Scientist: The target is a RelE/ParE family toxin of a type II toxin-antitoxin system from Agathobacter, or possibly one domain of it.

Target sequence: MGDVLIKARTRNSGKVVYEYRFEVASVDGKRQWKSKSGFATKREAKEAGKIAQQAYEHVGQVVEPLDINSLPEDEKTDGLSVMECMEKGEFDKIKFKRWEKKVYEVYFQKHNRIFYITVDKENIYLLHACRKQKNKTEKTDQKLVRKRASELGEQLGKTFI

Starting binder sequence: QKKRRRIKFFLSADNMIEVRLPRGGDAAAMVFTLRGKSLTEEDIAFLARFFSLLFGSADGDERRFFFRLFLRRLRELEEEEEEEEEE

Backbone model:
């Protein structure tokens, strides 16, 4: 995966807007790109592009950042709603972040974390759930997540961590 | 065709629980499929911790009630597998 590229675009009105682009998996040996324009600043475009790139890695789709302010607050989203969004592939409606290598975490209700791996477009594996207390993830939780990610990788013939 | 992912609780190479959430918010239609032999105490602790986080202590007596039903169902599944193994 390459970096997210930012390009200035001039609209017919003369207004300058910004576009993000990033490379995605090749199809039939041909390079493929995803892009979106219309951002007012380079910073907005870059942040939106990073979010879209991460979402693409999860479900093979580009998540549009148009509703970044509509993302649920941690304390407003319960765990069942988060799981439903994951099941439907609606990662634009939940708060998630890369934790380590191919292992991701989703947050809800302020302190809750679910660690998971998106193997393909059909399966999501939940490895562990915990509450983060004060700026510290317990070493036992980290060890368990790494152990399960490694075991899943061995079982599926893939490397996640 | 709808693209729905299967959500699987990966407990170990020998134990996995697939969870399908009810459509339209009907929690009574949750489906759990156990794939494996039997749950260890560690597996049960993980599931109890996981469901405690999902349902939380903050809100919803209904969610706590559902959590207790889920734990009861898991114990029933474990008992059924132990009976089959002893045979």
């Amino acid at each position: 995966m390459g970096d997210v590229l930012i390009k200035a675009r001039t609209r017919n009105s003369g207004k300058v807007v910004y576009e993000y682009r990033f490379e995605v998996a090749s199809v039939d040996g041909k390079r493929q790109w995803k892009s979106k324009s219309g951002f007012a600043t380079k910073r907005e475009a870059k942040e939106a592009g990073k979010i879209a790139q991460q979402a693409y890695e999860h479900v093979g789709q580009v998540v549009e950042p148009l509703d970044i302010n509509s993302l649920p607050e941690d304390e407003k989203t319960d765990g069942l709603s988060v799981m439903e969004c994951m099941e439907k592939g609606e990662f634009d409606k939940i708060k998630f972040k890369r934790w380590e290598k191919k292992v991701y975490e989703v947050y809800f209700q302020k302190h809750n974390r679910i660690f998971y791996i998106t193997v393909d477009k059909e399966n999501i594996y939940l490895l562990h759930a915990c509450r983060k207390q004060k700026n510290k993830t317990e070493k036992t939780d980290q060890k368990l997540v790494r152990k399960r990610a490694s075991e899943l990788g061995e079982q599926l013939g893939k490397t996640f961590i | 065709q709808k693209k729905r992912r299967r959500i699987k609780f990966f407990l170990s190479a020998d134990n996995m629980i697939e969870v399908r959430l009810p459509r339209g918010g009907d929690a009574a239609a949750m489906v759990f499929t156990l794939r494996g032999k039997s749950l260890t105490e560690e597996d049960i602790a993980f599931l109890a911790r996981f469901f405690s986080l999902l349902f939380g202590s903050a809100d919803g007596d209904e969610r706590r009630f559902f959590f207790r039903l889920f734990l009861r169902r898991l114990r029933e599944l474990e008992e059924e597998e132990e009976e089959e193994e002893e045979e």

Colleague: All structures and binding effects here are computed, and none is measured.

Scientist: What does F66I do in the binder's second helix?

Colleague: It is predicted to be tolerated, and the starting design remains the baseline. Phe66 has no stable contact with the target, and isoleucine only grazes the target's Leu80. The binder repositions and picks up contacts elsewhere, with no net benefit.

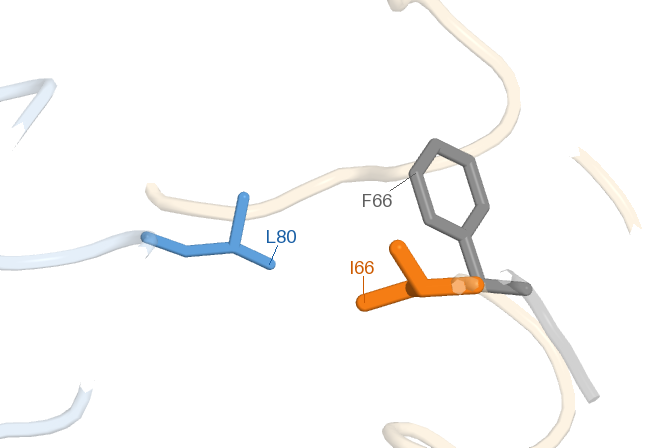
F66I near the target's Leu80, with the old side chain gray, the new one orange and target residues blue. Only one of the repeated predictions is pictured each time, with dashes for its possible hydrogen bonds; a bond that most other predictions lack is treated as absent in the text.

Scientist: And D14G, in a binder loop?

Colleague: Predicted affinity rises sharply, and this mutant becomes the baseline. Asp14 makes no lasting contact and glycine merely brushes the target's Gln155, so local contacts don't explain it. Glycine allows backbone angles that other residues disfavor, which may let the binder settle differently. In the new pose, binder Met30 meets the target's Leu80 and binder Leu54 forms a backbone hydrogen bond to its Thr77, while binder Phe9 and Leu11 lose contacts with the target's Met83 and Arg148, respectively.

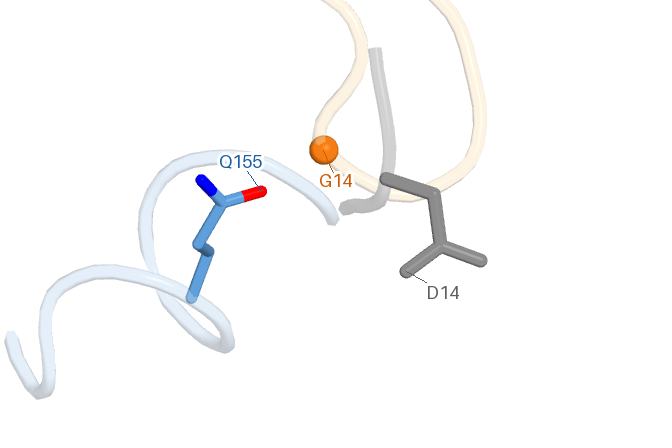
D14G beside the target's Gln155.

Scientist: What about R6K with K8I, in the first strand?

Colleague: Predicted affinity hardly moves, so the baseline stands. Despite a change in pose, both positions keep their backbone hydrogen bonds, position 6 to the target's Glu122 and Ile124, and position 8 to its Ile124 and Leu126. Isoleucine trades Lys8's hydrogen bond to the target's Asn123 for packing, and still lies against its Tyr125. Strand pairing uses the main chain, which probably leaves some freedom in the side chains.

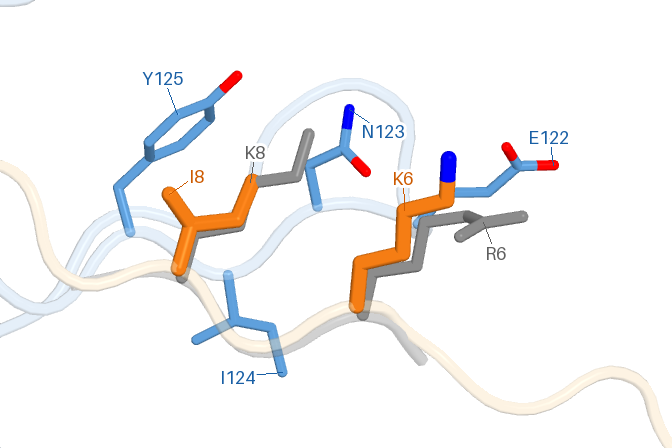
R6K and K8I along the target's Glu122, Asn123, Ile124 and Tyr125.

Scientist: How does T33S fare in the third strand?

Colleague: It comes out behind in the prediction and is dropped. Thr33 lightly touches the target's Gln61 and Val62, whereas serine holds no contact and the binder moves. Threonine's branched side chain favors strand geometry, so losing its methyl group may loosen this segment.

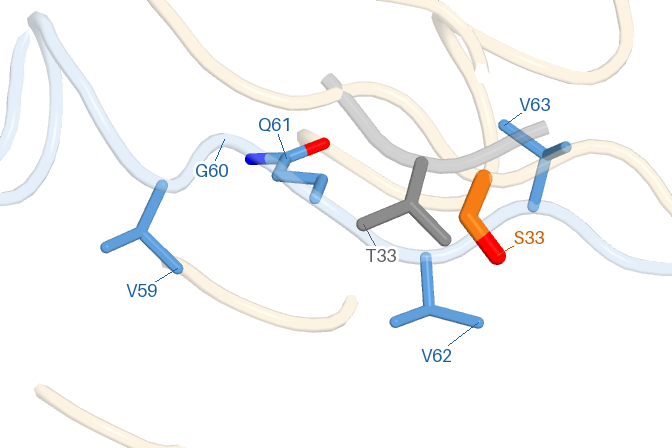
T33S beside the target's Gln61, Val62 and Val63.

Scientist: Suppose R49V and L74M go in together, one in each helix.

Colleague: That mutant is predicted to bind more weakly and isn't kept. Arg49 rests against the target's His128 and Ala129 and hydrogen-bonds to the Ala129 backbone. Valine touches Ala129 and the target's Val62, but its side chain cannot make that bond. Met74 also gives up Leu74's contact with the target's Val27, and the pose changes. Either mutation could be responsible.

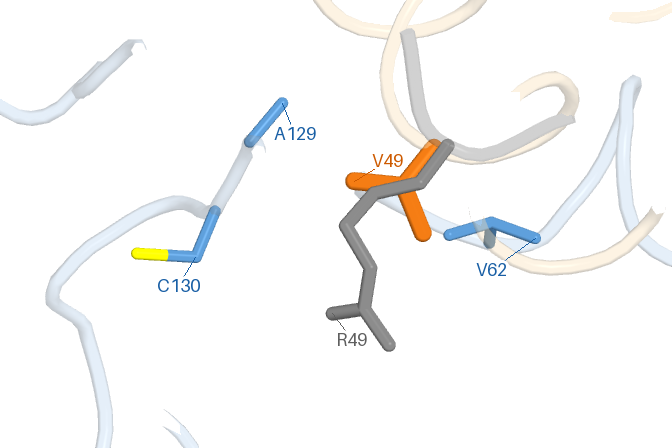
R49V with the target's Val62, Ala129 and Cys130.

Scientist: What happens with L53S, in the first helix?

Colleague: Predicted affinity falls, so leucine stays. Leu53 nestles among the target's Asn112, Ala129, Cys130 and Arg131. Serine only skims that patch, and the binder reseats itself. A small polar side chain probably leaves bare the surface that leucine covers.

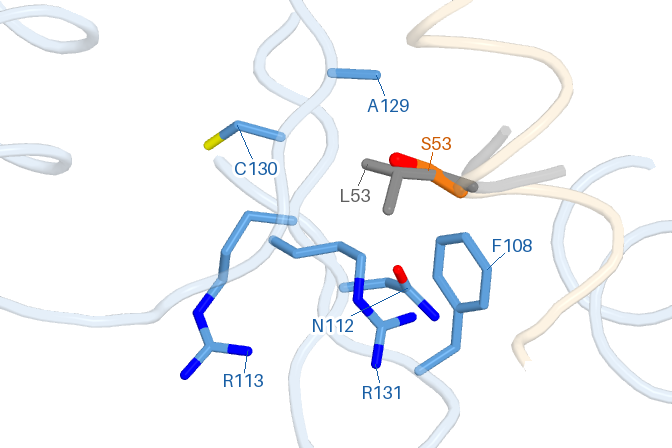
L53S among the target's Phe108, Asn112, Ala129, Cys130 and Arg131.

Scientist: And L77D plus E85F, both in the second helix?

Colleague: The pair is predicted to be advantageous and joins D14G in the baseline. Position 77 has no consistent target contact before or after, and Phe85 loses Glu85's faint contacts with the target's Arg11 and Ser37. The gains lie elsewhere: binder Val31 meets the target's Pro65, binder Phe46 meets its Leu126, and binder Glu42 forms a salt bridge with its Lys147. The effect looks indirect, and neither mutation can take the credit alone.

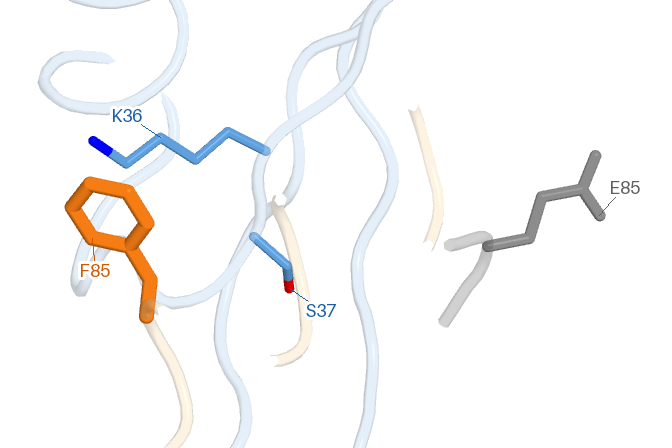
E85F with the target's Lys36 and Ser37.

Scientist: What does A29Y do in the loop before the third strand?

Colleague: It is less likely to bind, by the model, and is set aside. Ala29 sits lightly against the target's Pro65, Leu66 and Asp67. Tyrosine presses against Pro65, but the neighboring binder residue, Met30, loses the target's Ile68. The ring may be too bulky for the loop to lie properly.

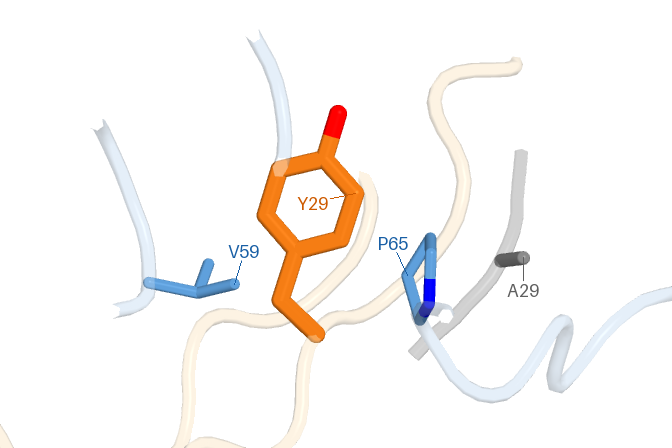
A29Y near the target's Val59 and Pro65.

Scientist: How about K8V with D77L, which restores the original leucine?

Colleague: The mutant is predicted to bind more weakly, leaving the baseline in place. Val8 keeps the strand pairing and the contact with the target's Tyr125, but loses the hydrogen bond to its Asn123. Leu77 just reaches the target's Lys34, and the pose alters. Since K8I loses the same bond in a tolerated mutant, undoing Asp77 may matter more, though the two mutations aren't separated.

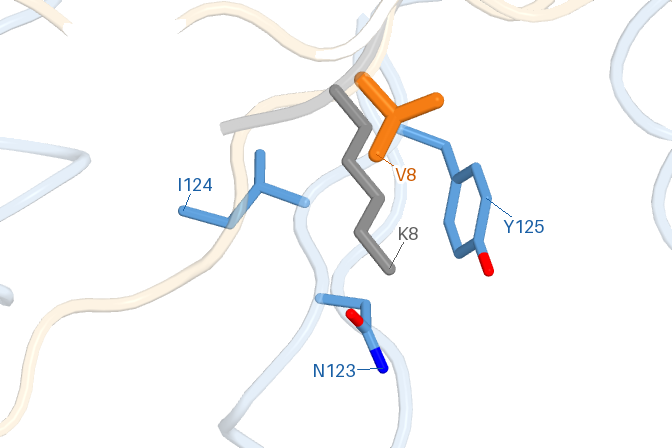
K8V beside the target's Asn123, Ile124 and Tyr125.

Scientist: What of R5Q and K37W, in separate loops?

Colleague: Together they are predicted to be severely damaging, and neither is kept. Gln5 retains Arg5's backbone bond to the target's Glu87 and much of its packing, but lacks a positive charge beside Glu87 and the target's Glu122. Trp37 loses Lys37's backbone pairing with the target's Ser26. As the binder moves, its Met30 and Val31 also let go of the target's Pro65, Leu66 and Ile68. Several anchors suffer, and the blame can't be divided.

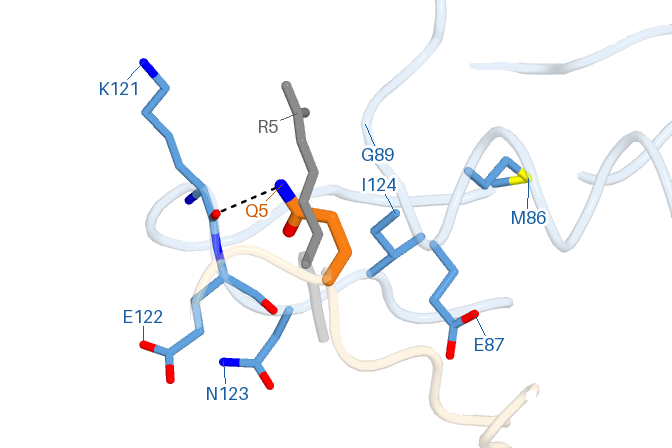
R5Q with the target's Glu87, Gly89, Lys121, Glu122 and Ile124.

Scientist: And if the helices carry E42T and E78K?

Colleague: Predicted affinity falls, and the baseline holds. Glu42 forms salt bridges with the target's Lys147 and Arg148, while threonine makes no persistent contact. Position 78 stays clear of the target either way. Removing an acid opposite a basic patch could be the cost, but the pose also changes and E78K may contribute.

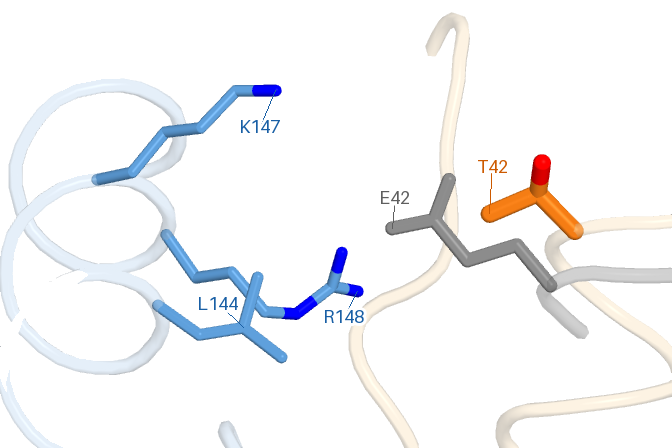
E42T opposite the target's Leu144, Lys147 and Arg148.

Scientist: What about I7L in the first strand with L53M?

Colleague: This mutant comes out far behind in the prediction and is discarded. Ile7 lies against the target's Met83, Met86, Glu87 and Leu126, whereas leucine leaves Met86 and Leu126 and gains the target's Ile124. Met53 keeps most of Leu53's partners, exchanging the target's Arg131 for its Arg113 and Ile114. Shape seems to matter even among hydrophobic residues, although neither mutation is isolated.

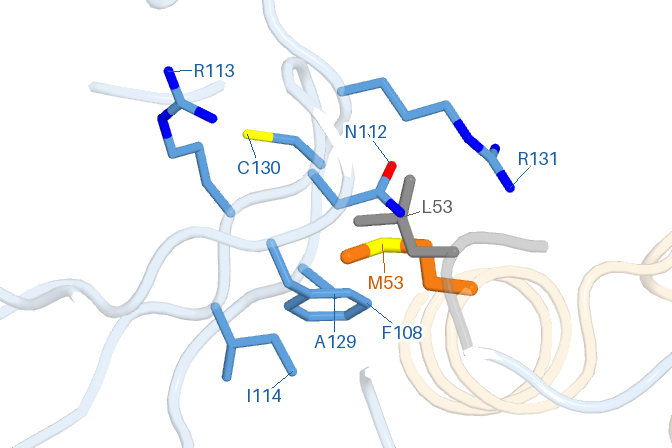
L53M among the target's Phe108, Asn112, Arg113, Ile114, Ala129, Cys130 and Arg131.

Scientist: And L53M paired with the loop mutation L21I?

Colleague: Predicted affinity falls, so this pair is dropped too. Here Met53 keeps the same partners as leucine. Ile21 preserves Leu21's contact and backbone hydrogen bond with the target's Glu87, but no longer reaches its Met83. That lost hydrophobic contact is a plausible cause, yet L53M appears in both weakened mutants and can't be cleared.

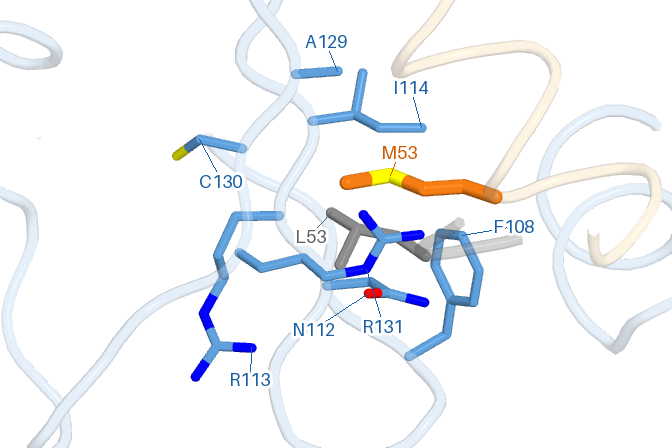
L53M with the target's Phe108, Asn112, Ala129, Cys130 and Arg131.

Scientist: What does L21K do by itself?

Colleague: It is much less likely to bind, by the model, and Leu21 stays. Lysine might seem a match for the target's Glu87, but it only grazes that residue, losing both the backbone bond and the contact with the target's Met83. The binder is displaced, and its Leu54 loses backbone pairing with the target's Thr77. As with isoleucine, the result suggests that position 21 needs to reach Met83 with a nonpolar side chain.

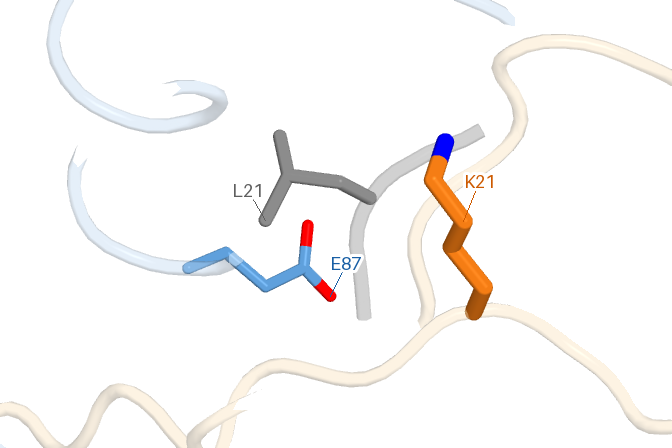
L21K beside the target's Glu87.

Scientist: How does K3R, near the N-terminus, do with L54F in the first helix?

Colleague: Predicted affinity falls steeply, so neither carries forward. Lys3 only brushes the target's Glu87, while arginine gains a salt bridge with its Glu122. Leu54 lies against the target's Gly79 and Leu80 and hydrogen-bonds through its backbone to the target's Thr77. Phenylalanine keeps Gly79 and reaches the target's Met83, but loses Leu80 and the Thr77 bonds as the binder moves. The ring may be too large here, though K3R could share the blame.

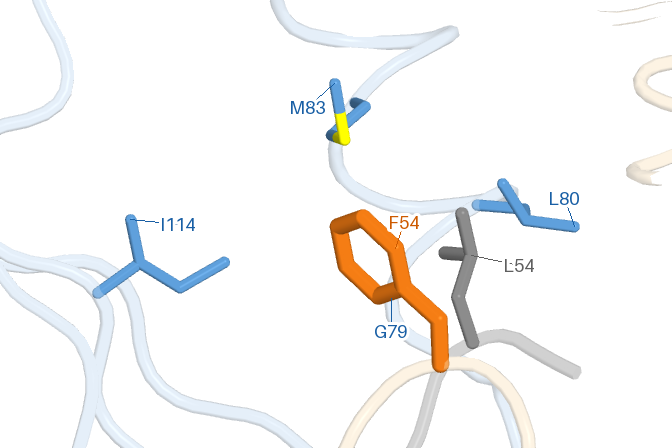
L54F with the target's Gly79, Leu80, Met83 and Ile114.

Scientist: What about A28Q in a loop, together with E42D?

Colleague: They are predicted to be tolerated, without displacing the baseline. Gln28, like alanine, only skims the target's Asp67, Ile68 and Asn69. The shorter Asp42 loses the salt bridges and just brushes the target's Arg148. Those bridges therefore seem dispensable. If position 42 contributes to the decline with E42T, a nearby negative charge may be what counts.

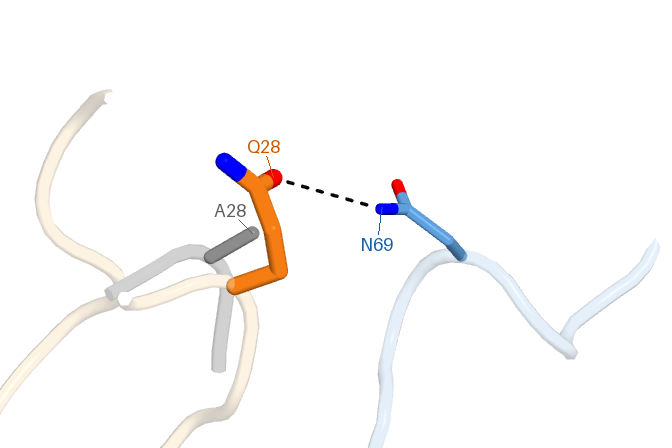
A28Q near the target's Asn69.

Scientist: And R35K with K37R, at the end of the third strand and just beyond?

Colleague: The prediction is essentially level, so the baseline is unchanged. Lys35 touches the target's Gly60 more lightly than arginine does, and brushes its His58. Arg37 keeps the backbone pairing with the target's Ser26 that tryptophan loses. Both swaps preserve a long, positive side chain, which probably limits the disturbance.

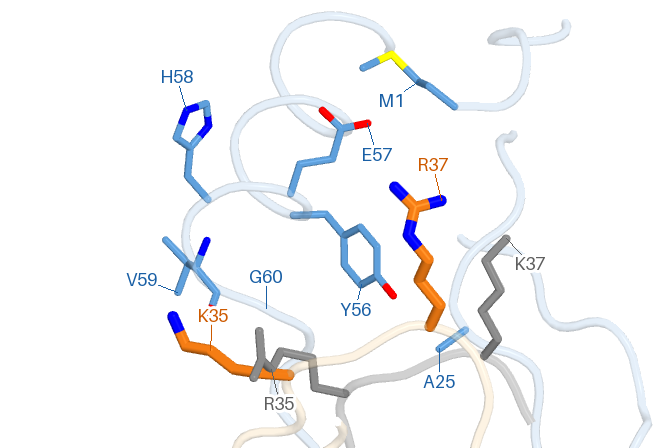
R35K and K37R near the target's Ala25, His58 and Gly60.

Scientist: What does A29L do?

Colleague: It is predicted to be damaging and isn't kept. Like tyrosine, leucine replaces alanine's light contacts with firmer packing against the target's Pro65. Binder Met30 again loses the target's Ile68, and here also its backbone pairing with the target's Leu66. Both larger residues apparently gain a contact at their neighbor's expense.

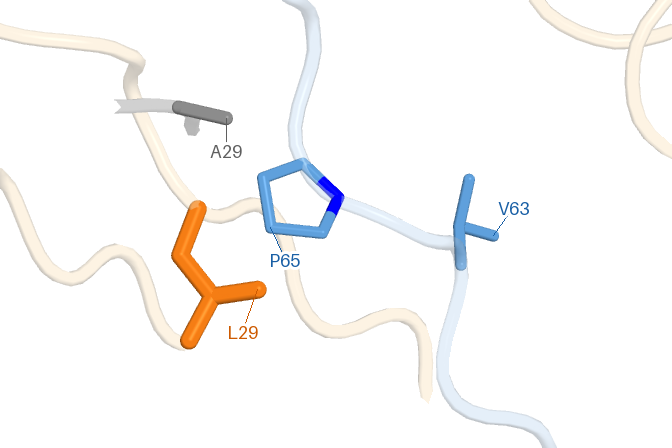
A29L near the target's Val63 and Pro65.

Scientist: Which design is best overall?

Colleague: The one carrying D14G, L77D and E85F. It is predicted to bind far more tightly than the starting design, with a confidently modelled interface.

Final binder sequence: QKKRRRIKFFLSAGNMIEVRLPRGGDAAAMVFTLRGKSLTEEDIAFLARFFSLLFGSADGDERRFFFRLFLRRLREDEEEEEEEFEE

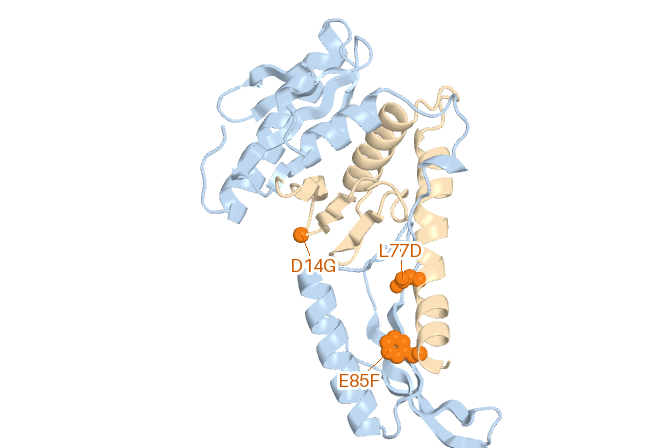
The final complex, with the target pale blue, the binder pale orange and the side chains that differ from the start as orange spheres.

Scientist: So what does this target want from a binder?

Colleague: The predictions favor backbone pairing supported by closely fitted hydrophobic side chains. Binder residues 6, 8 and 10 pair with the target's strand from Glu122 to Leu126. Binder Met30, Phe32 and Leu34 pair along its Gln61 to Leu66 stretch, and Lys37 and Leu39 with its Ser26.

Binder Ile7 and Leu21 cover the target's Met83, Leu53 fills the patch around its Ala129, and Leu54 sits against its Gly79 and Leu80. The aromatic rings of binder Phe10, Phe46 and Phe50 add packing, though no mutant probes them. Basic binder residues face the target's Glu87, and an acid at binder position 42 faces its Arg148.

Away from that core, the predictions favor glycine at binder position 14, alanine at 29, threonine at 33, and Asp77 with Phe85 as a pair. They argue against bulk at 29, lysine at 21 and serine at 53. Even hydrophobic swaps at 7, 21, 53 and 54 call for caution, as does any new contact that comes at the cost of backbone pairing.